# Antibody replacements against an actinobacterial anti-anti-sigma factor

## The surface and the starting design

The target is an anti-anti-sigma factor from Actinomycetes, a type of protein that helps control which sigma factors are free to direct transcription. The binder, an antibody Fv, covers a largely greasy surface. Helical residues A64, I67, V71, L94, L97 and L98 supply most of it, with S65 and S68 among them. At one edge lie P101, A102, V104 and P105, beside the negatively charged D99.

Every structure and every binding effect described here is computed from models, and none has been tested in the laboratory. Residues are numbered sequentially along each chain.

Target sequence: MASVSEPPSTPFEVHRDRVDPHTVHLVGELDLATRDLLAAALSEAARPGHDLVVDCSQLDFIDASGISVLVHAAGMLGEGRLRLTSLRPGPAELIDLLDLPATVPNLCRDGSTR

Starting design, heavy and light chains: VH: EVKLDETGGGLVQPGRPMKLSCVASGFEFDLFAMNWVRQSPEKGLEWVAQIKSMIFDYETYYSDSVKGRFTISRDDSKSSVYLQMNNLRAEDMGIYYCTSQQPKEQYWGQGTLVTVSA VL: DVVMTQTPLSLPVSLGDQASISCRSSQSVVDSSGDNNLHWYLQKPGQSPKLLIYKASNRASGVPDRFSGSGSGTDFTLKISRVEAEDLGVYFCSQTLTPSITFGGGTKLEIK

The predicted pose of the binder on its target:
Amino acid sequence: MASVSEPPSTPFEVHRDRVDPHTVHLVGELDLATRDLLAAALSEAARPGHDLVVDCSQLDFIDASGISVLVHAAGMLGEGRLRLTSLRPGPAELIDLLDLPATVPNLCRDGSTR
Amino acid sequence: EVKLDETGGGLVQPGRPMKLSCVASGFEFDLFAMNWVRQSPEKGLEWVAQIKSMIFDYETYYSDSVKGRFTISRDDSKSSVYLQMNNLRAEDMGIYYCTSQQPKEQYWGQGTLVTVSA
Amino acid sequence: DVVMTQTPLSLPVSLGDQASISCRSSQSVVDSSGDNNLHWYLQKPGQSPKLLIYKASNRASGVPDRFSGSGSGTDFTLKISRVEAEDLGVYFCSQTLTPSITFGGGTKLEIK
Repeated sequence: MASVSEPPSTPFEVHRDRVDPHTVHLVGELDLATRDLLAAALSEAARPGHDLVVDCSQLDFIDASGISVLVHAAGMLGEGRLRLTSLRPGPAELIDLLDLPATVPNLCRDGSTR
Repeated sequence: EVKLDETGGGLVQPGRPMKLSCVASGFEFDLFAMNWVRQSPEKGLEWVAQIKSMIFDYETYYSDSVKGRFTISRDDSKSSVYLQMNNLRAEDMGIYYCTSQQPKEQYWGQGTLVTVSA
Repeated sequence: DVVMTQTPLSLPVSLGDQASISCRSSQSVVDSSGDNNLHWYLQKPGQSPKLLIYKASNRASGVPDRFSGSGSGTDFTLKISRVEAEDLGVYFCSQTLTPSITFGGGTKLEIK
């Protein structure tokens, strides 16, 4: 008797914040297969000269292709900053391994929920 | 254990091409920029070229002494970086190292010798 | 290009002595995060260079604590508190602030 199907893996989702149009929320796994979804969302949310907040509290995984999207988004902000918040241990480890805030001057992390 | 293994050096006549290869293992190759650096008795250590990771769009940079003649490239699926050297000159002679550029650790291969002689 | 100048070119020492090597850059190597993009390498005979100190003062993995780096901006110093035989070779500084990485001319640490 086959009674149990595994739940589908959580798809990658990007949600725009209901109040702040320059805040997005990431859910699931960000990789080569899903990076274009994030790129489109950040392109819509980014404005030159304005900070962009990327809430990572529900982000389970990120690889180099996902990091590339974040770096490009930071480049669109000019004087604005890209802020990564509430990073989980796995994604945080990759950000720290790359020393990403040091190599992308307007990208920063604060590691806490807003 | 991290390894960088350069190959492709040897004797070449002035004006001729040569291609160097470097195969990396033991680290996340696709995350980091890679460089070619050469060493000669006259000039010491001299940076030649850099290629960024995918994170930075594989952007390339060249020293003025090789710009227009050398091309750096990478293949992340093979953990490899290459240096195509065209129109070689006597001043290009030396030991060529590939190096990884990581924030807290940098690795160098053992080098491959390029000799340019008529 | 950022010119890197090392002094001295040759540093004869006795084992157990303190050694000090200077590196000066033609312009500041400090990035926007305040980090000094100045690094030190040791090349032993017949070997490739190996990283000793990154970002002016941080010891690379496996480097003994008798090695220390200091300085900021344009003036940097590598010190070896008690020279051992395995420390002999040529020391290089380099800067990575610009994509066009540049190296000092080297300092040969050798026995008197």

In the starting model, heavy-chain L31, F32, M54, I55 and F56 cover the greasy helices, and heavy-chain P103 rests on L98 and D99. Light-chain S32 touches P105. Light-chain K55 forms a salt bridge with D99, while light-chain D35 places a second negative charge near that same residue. This design is the first parent.

## Trial 1: heavy-chain I55M, light-chain S32L and K55R

Heavy-chain I55 sits in CDR-H2 against A64, I67 and L98. Light-chain S32, in CDR-L1, touches P105, and K55, in CDR-L2, pairs with D99.

I55M with S32L and K55R — predicted call: far worse. The parent stays. The model finds no placement it can trust, so no new contacts can be read. Arginine keeps the positive charge, and the contacts do not explain the loss.

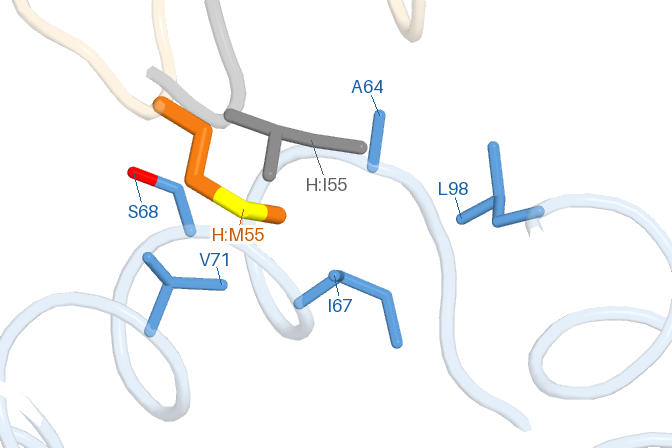
Heavy-chain I55M laid onto the parent's pose, near target A64, I67, S68, V71 and L98, with the old side chain gray, the new one orange and the target's residues blue. Throughout, dashed lines are the polar contacts of just the one model drawn; some don't hold up in repeat predictions, and the text doesn't count them.

## Trial 2: heavy-chain L31S, light-chain S33N

Heavy-chain L31, in CDR-H1, lies against A64 and L94. Light-chain S33, in CDR-L1, only grazes P101.

Here L31S with S33N is predicted to lower binding sharply, and the parent stays. The binding position is again unreliable. One plausible reason is polarity: serine offers little to greasy A64 and L94. The pair is not tested separately.

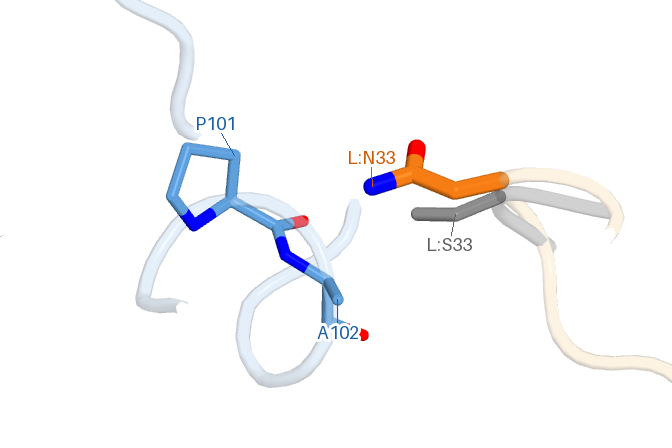
Light-chain S33N laid onto the parent's pose, near target P101 and A102.

## Trial 3: heavy-chain L31F and F32Y, light-chain K55A

Heavy-chain L31 covers A64 and L94, and its neighbor F32 covers L97 and L98. Light-chain K55 holds the salt bridge with D99.

Our model estimates that this trio diminishes binding, so the parent stays. No dependable contacts emerge for the new residues. Alanine has no charge to pair with D99, which may contribute, but the two aromatic replacements could matter as well.

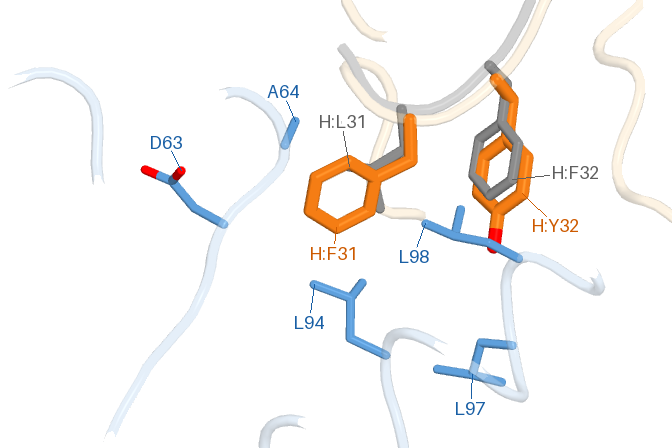
Heavy-chain L31F and F32Y near target D63, A64, L94, L97 and L98.

## Trial 4: light-chain D31N and S33T

Both positions lie in CDR-L1. D31 makes slight contact with A102, and S33 makes slight contact with P101.

D31N with S33T — predicted call: better. The pair is carried forward as the new parent. N31 still touches A102 only lightly, whereas T33 now rests firmly on P101. Threonine's extra methyl group probably suits the proline, though the two replacements are not separated.

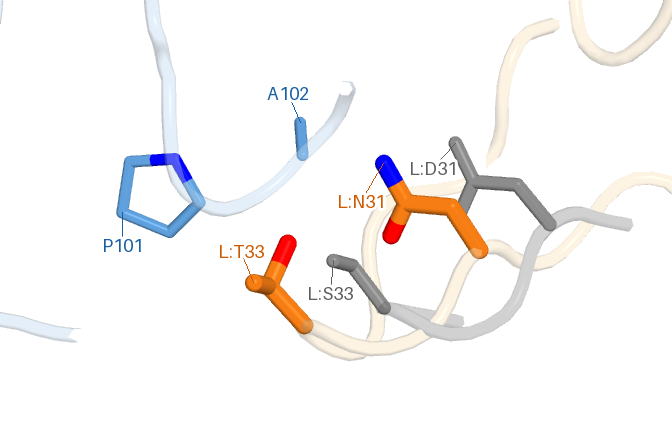
Light-chain S33T and D31N near target P101 and A102.

## Trial 5: heavy-chain E28Q, I55V and P103R

E28, in CDR-H1, brushes L97. I55 covers A64, I67 and L98, and P103, in CDR-H3, rests on L98 and D99.

Here E28Q with I55V and P103R is predicted to lower binding, and the parent stays. Q28 has no steady contact, and V55 keeps A64 and I67 but not L98. R103 stays beside D99 and hydrogen-bonds to the backbone of D96, but it too leaves L98. Unchanged M54 also loses A64. The shrinking greasy contact is a likely cause.

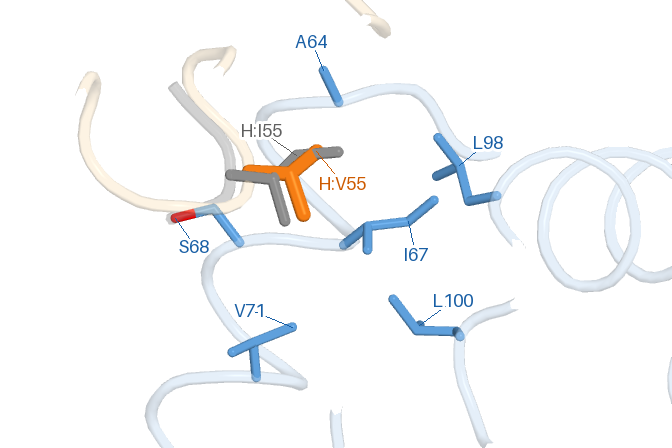
Heavy-chain I55V near target A64, I67, S68, V71, L98 and L100.

## Trial 6: heavy-chain L31A, F32L and I55V

L31 covers A64 and L94, F32 covers L97 and L98, and I55 reaches A64, I67 and L98. All three replacements are greasy, and two are clearly smaller.

Our model estimates that this trio leaves binding about the same, so the parent stays. A31 makes only light contact with A64, L94 and L98. L32 keeps both of its leucines, and V55 keeps A64 and I67. P103 loses L98, while E28 gains L94 and L97 and F56 gains L100. These gains may offset the losses.

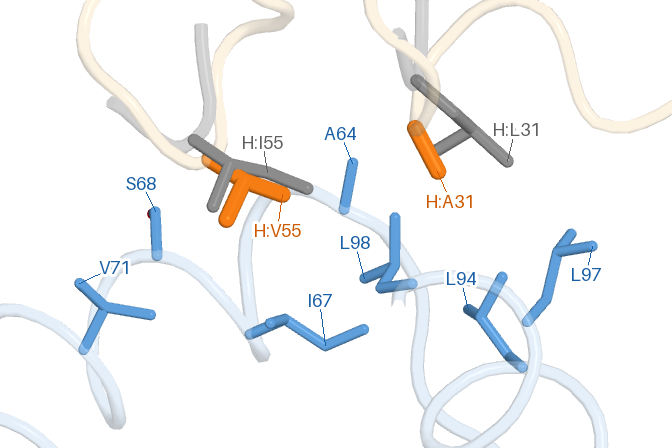
Heavy-chain I55V and L31A near target A64, I67, S68, V71, L94, L97 and L98.

## Trial 7: heavy-chain I55T and F56M, light-chain D35I

I55 covers A64, I67 and L98, while F56 beside it covers V71 and V104. Light-chain D35, in CDR-L1, sets its negative charge near D99.

I55T with F56M and D35I — predicted call: far worse. The parent stays. The model gives no trustworthy placement, even though D35I removes a like charge. Threonine's polarity may fit poorly among greasy neighbors, but the trio shares the result.

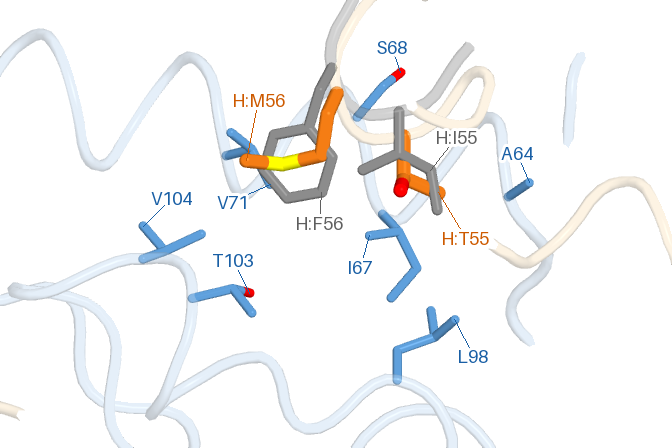
Heavy-chain F56M and I55T near target A64, I67, S68, V71, L98, T103 and V104.

## Trial 8: heavy-chain D30H, M54L and I55V

D30, in CDR-H1, has no steady contact with the target. M54 rests on A64 and S65, and I55 on A64, I67 and L98.

Here D30H with M54L and I55V is predicted to raise binding, and all three go into the new parent. H30 still makes no steady contact. L54 keeps A64 and S65, and its backbone gains a hydrogen bond to S68; V55 keeps A64 and I67. That added hydrogen bond may help, though no single replacement can claim the gain.

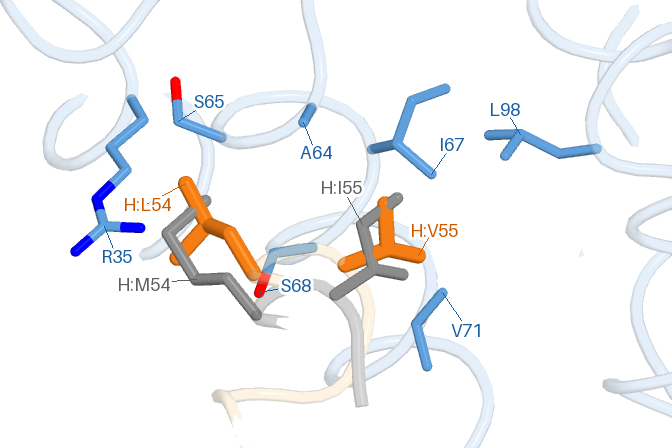
Heavy-chain I55V and M54L near target R35, A64, S65, I67, S68, V71 and L98.

## Trial 9: heavy-chain F32G and P103E, light-chain S32G

In the current parent, heavy-chain F32 rests on L97, and P103 on L98 and D99. Light-chain S32 touches P105.

Our model estimates that this trio greatly diminishes binding, so the parent stays. No reliable contacts replace the old ones. Glutamate would bring a negative charge toward negative D99, a plausible source of repulsion, but the two glycines also strip away side chains.

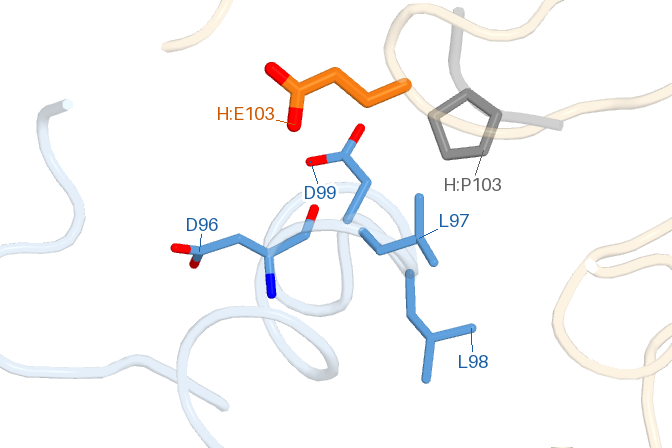
Heavy-chain P103E near target D96, L97, L98 and D99.

## Trial 10: heavy-chain L31M and P103F, light-chain D35F

Heavy-chain L31 now rests on L94 alone. P103 covers L98 and D99, and light-chain D35 sits near D99.

L31M with P103F and D35F — predicted call: far worse. The parent stays. The modeled position cannot be relied on. All three new side chains are greasy, as is much of the surface, and the contacts do not show why they fail together.

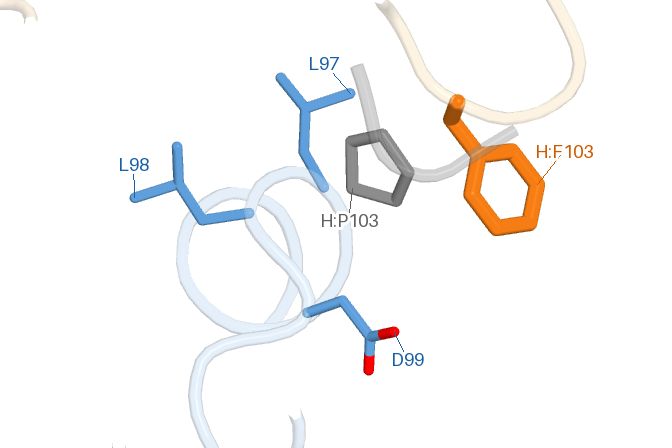
Heavy-chain P103F laid onto the parent's pose, near target L97, L98 and D99.

## Trial 11: heavy-chain F32L and D57E, light-chain D35Y

Heavy-chain F32 rests on L97, and D57, in CDR-H2, hydrogen-bonds to S68. Light-chain D35 faces D99 with a like charge.

Here F32L with D57E and D35Y is predicted to lower binding sharply, and the parent stays. No new contact can be trusted. Glutamate keeps D57's charge but is longer, which may disturb the bond to S68; the other two replacements remain equally open to blame.

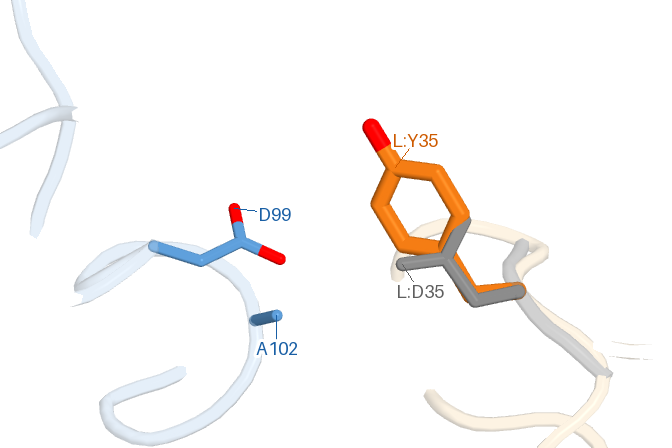
Light-chain D35Y laid onto the parent's pose, near target D99 and A102.

## Trial 12: heavy-chain E28Q, P103K and E105G

E28 has no steady contact in this parent, and neither does E105 in CDR-H3. P103 rests on L98 and D99.

Our model estimates that this trio boosts binding, and it becomes the new parent. Q28 grazes L97, G105 touches nothing steadily, and K103 lies against D99 without L98. Elsewhere, light-chain N31 settles on A102, and light-chain S32 hydrogen-bonds to the backbone of P101. Lysine's positive charge probably suits D99, but the credit is shared.

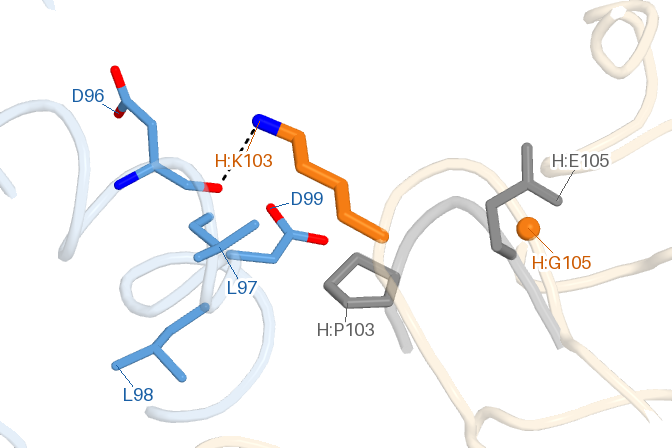
Heavy-chain P103K and E105G near target D96, L97, L98 and D99.

## Trial 13: heavy-chain K103R, light-chain N37A and S100P

K103 lies against D99. Light-chain N37, in CDR-L1, and S100, in CDR-L3, have no steady contact with the target.

K103R with N37A and S100P — predicted call: no real difference. The parent stays. R103 keeps its place on D99, A37 and P100 remain without steady contact, and light-chain N31 loses A102. Retaining a positive charge beside D99 may explain the steadiness.

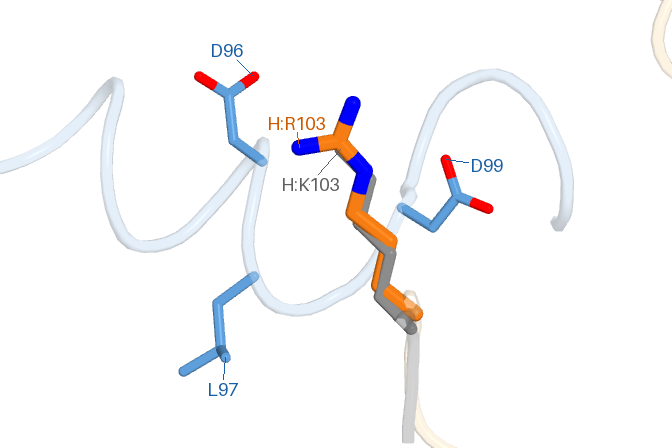
Heavy-chain K103R near target D96, L97 and D99.

## Trial 14: heavy-chain L31F, light-chain S32M and D35P

Heavy-chain L31 rests on L94. Light-chain S32 touches P105 and hydrogen-bonds to the backbone of P101, and D35 sits near D99.

Here L31F with S32M and D35P is predicted to lower binding sharply, and the parent stays. No placement is dependable. Methionine's side chain is a poor substitute for serine's hydrogen bond, a possible factor among three.

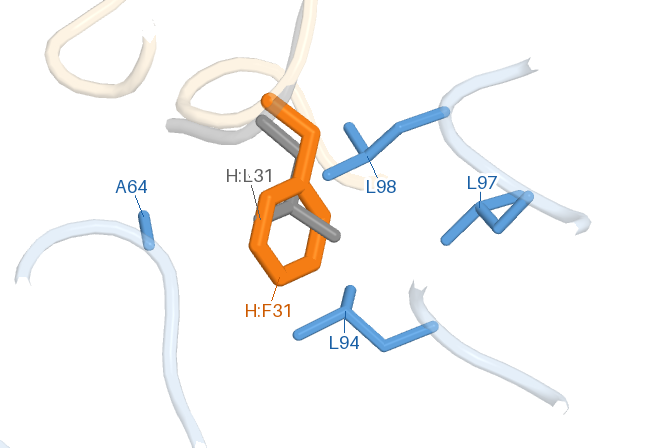
Heavy-chain L31F near target A64, L94, L97 and L98.

## Trial 15: heavy-chain L54S and V55W, light-chain D35R

L54 rests on S65, with its backbone bonded to S68. V55 covers A64 and I67, and light-chain D35 sits near D99.

Our model estimates that this trio greatly diminishes binding, so the parent stays. The new contacts are unresolved, even though R35 would offer D99 an opposite charge. Tryptophan is far larger than valine and may not fit, but its share cannot be isolated.

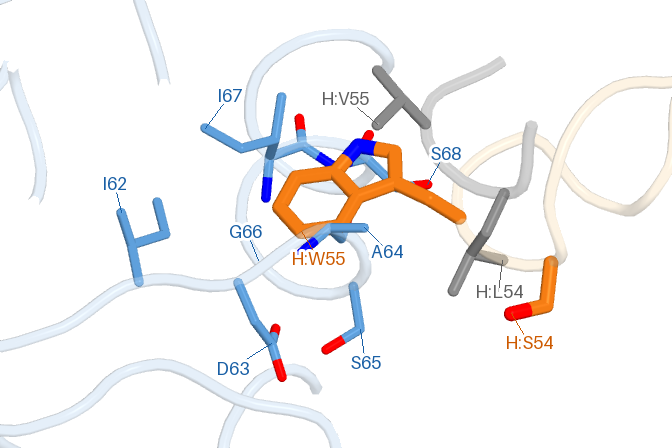
Heavy-chain V55W and L54S laid onto the parent's pose, near target I62, D63, A64, S65, G66, I67 and S68.

## Trial 16: heavy-chain V55F, light-chain K55N

Heavy-chain V55 covers A64 and I67. Light-chain K55 holds the salt bridge with D99.

V55F with K55N — predicted call: far worse. The parent stays. The model again settles on no credible position. Asparagine lacks the charge that pairs with D99, a likely handicap, though phenylalanine's greater bulk may contribute.

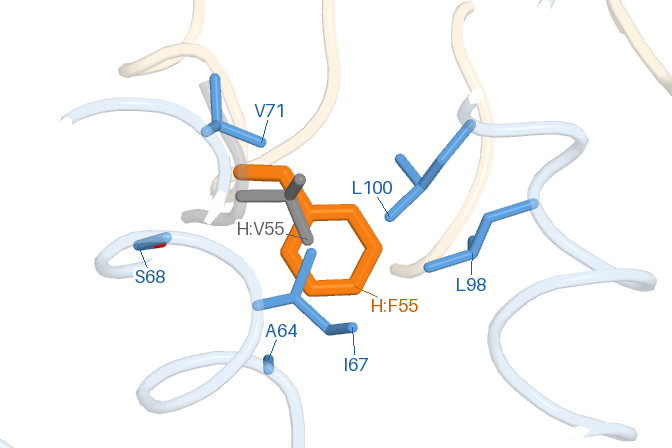
Heavy-chain V55F near target A64, I67, S68, V71, L98 and L100.

## The final design

The parent set in Trial 12 is the overall best. It carries heavy-chain E28Q, D30H, M54L, I55V, P103K and E105G, with light-chain D31N and S33T. It is predicted to bind far better than the starting design, with moderate confidence in the modeled interface.

Final design, heavy and light chains: VH: EVKLDETGGGLVQPGRPMKLSCVASGFQFHLFAMNWVRQSPEKGLEWVAQIKSLVFDYETYYSDSVKGRFTISRDDSKSSVYLQMNNLRAEDMGIYYCTSQQKKGQYWGQGTLVTVSA VL: DVVMTQTPLSLPVSLGDQASISCRSSQSVVNSTGDNNLHWYLQKPGQSPKLLIYKASNRASGVPDRFSGSGSGTDFTLKISRVEAEDLGVYFCSQTLTPSITFGGGTKLEIK

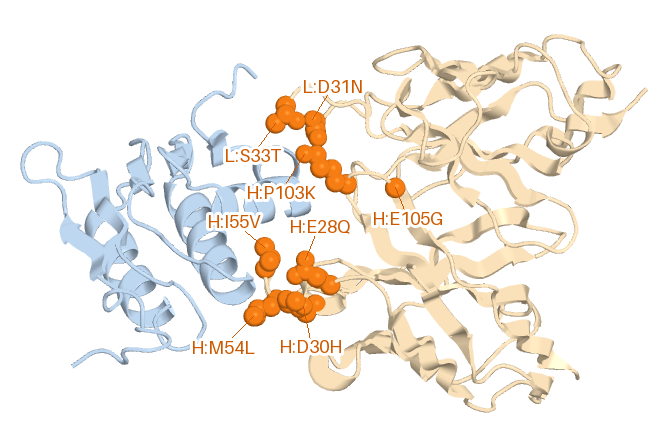
The whole final complex, with the target pale blue, the binder pale orange and the side chains that differ from the start shown as orange spheres.

## What this target wants from a binder

The predictions favor a compact, greasy heavy-chain center. Position 55 works with valine against A64 and I67; methionine, threonine, tryptophan and phenylalanine appear there only in losing combinations. Leucine suits position 54, and F56 covers V71 and V104. L31 and F32 serve L94 and L97, although L31A with F32L and I55V holds steady once, so neither side chain looks irreplaceable.

Around D99, the predictions favor positive charge. Heavy-chain K103 does well, and arginine matches it in the final setting, though arginine also appears in an earlier losing trio. Glutamate and phenylalanine at 103 are best avoided, with the caution that each was tried in company. Light-chain K55 is worth keeping: arginine, alanine and asparagine all occur in losing sets.

On the light chain, N31 and T33 suit A102 and P101, and small, polar S32 serves P101 and P105. D35 is the puzzle. Its charge looks unfavorable beside D99, yet all five replacements sit in sharply losing trios, so the predictions favor leaving it alone until it is changed by itself.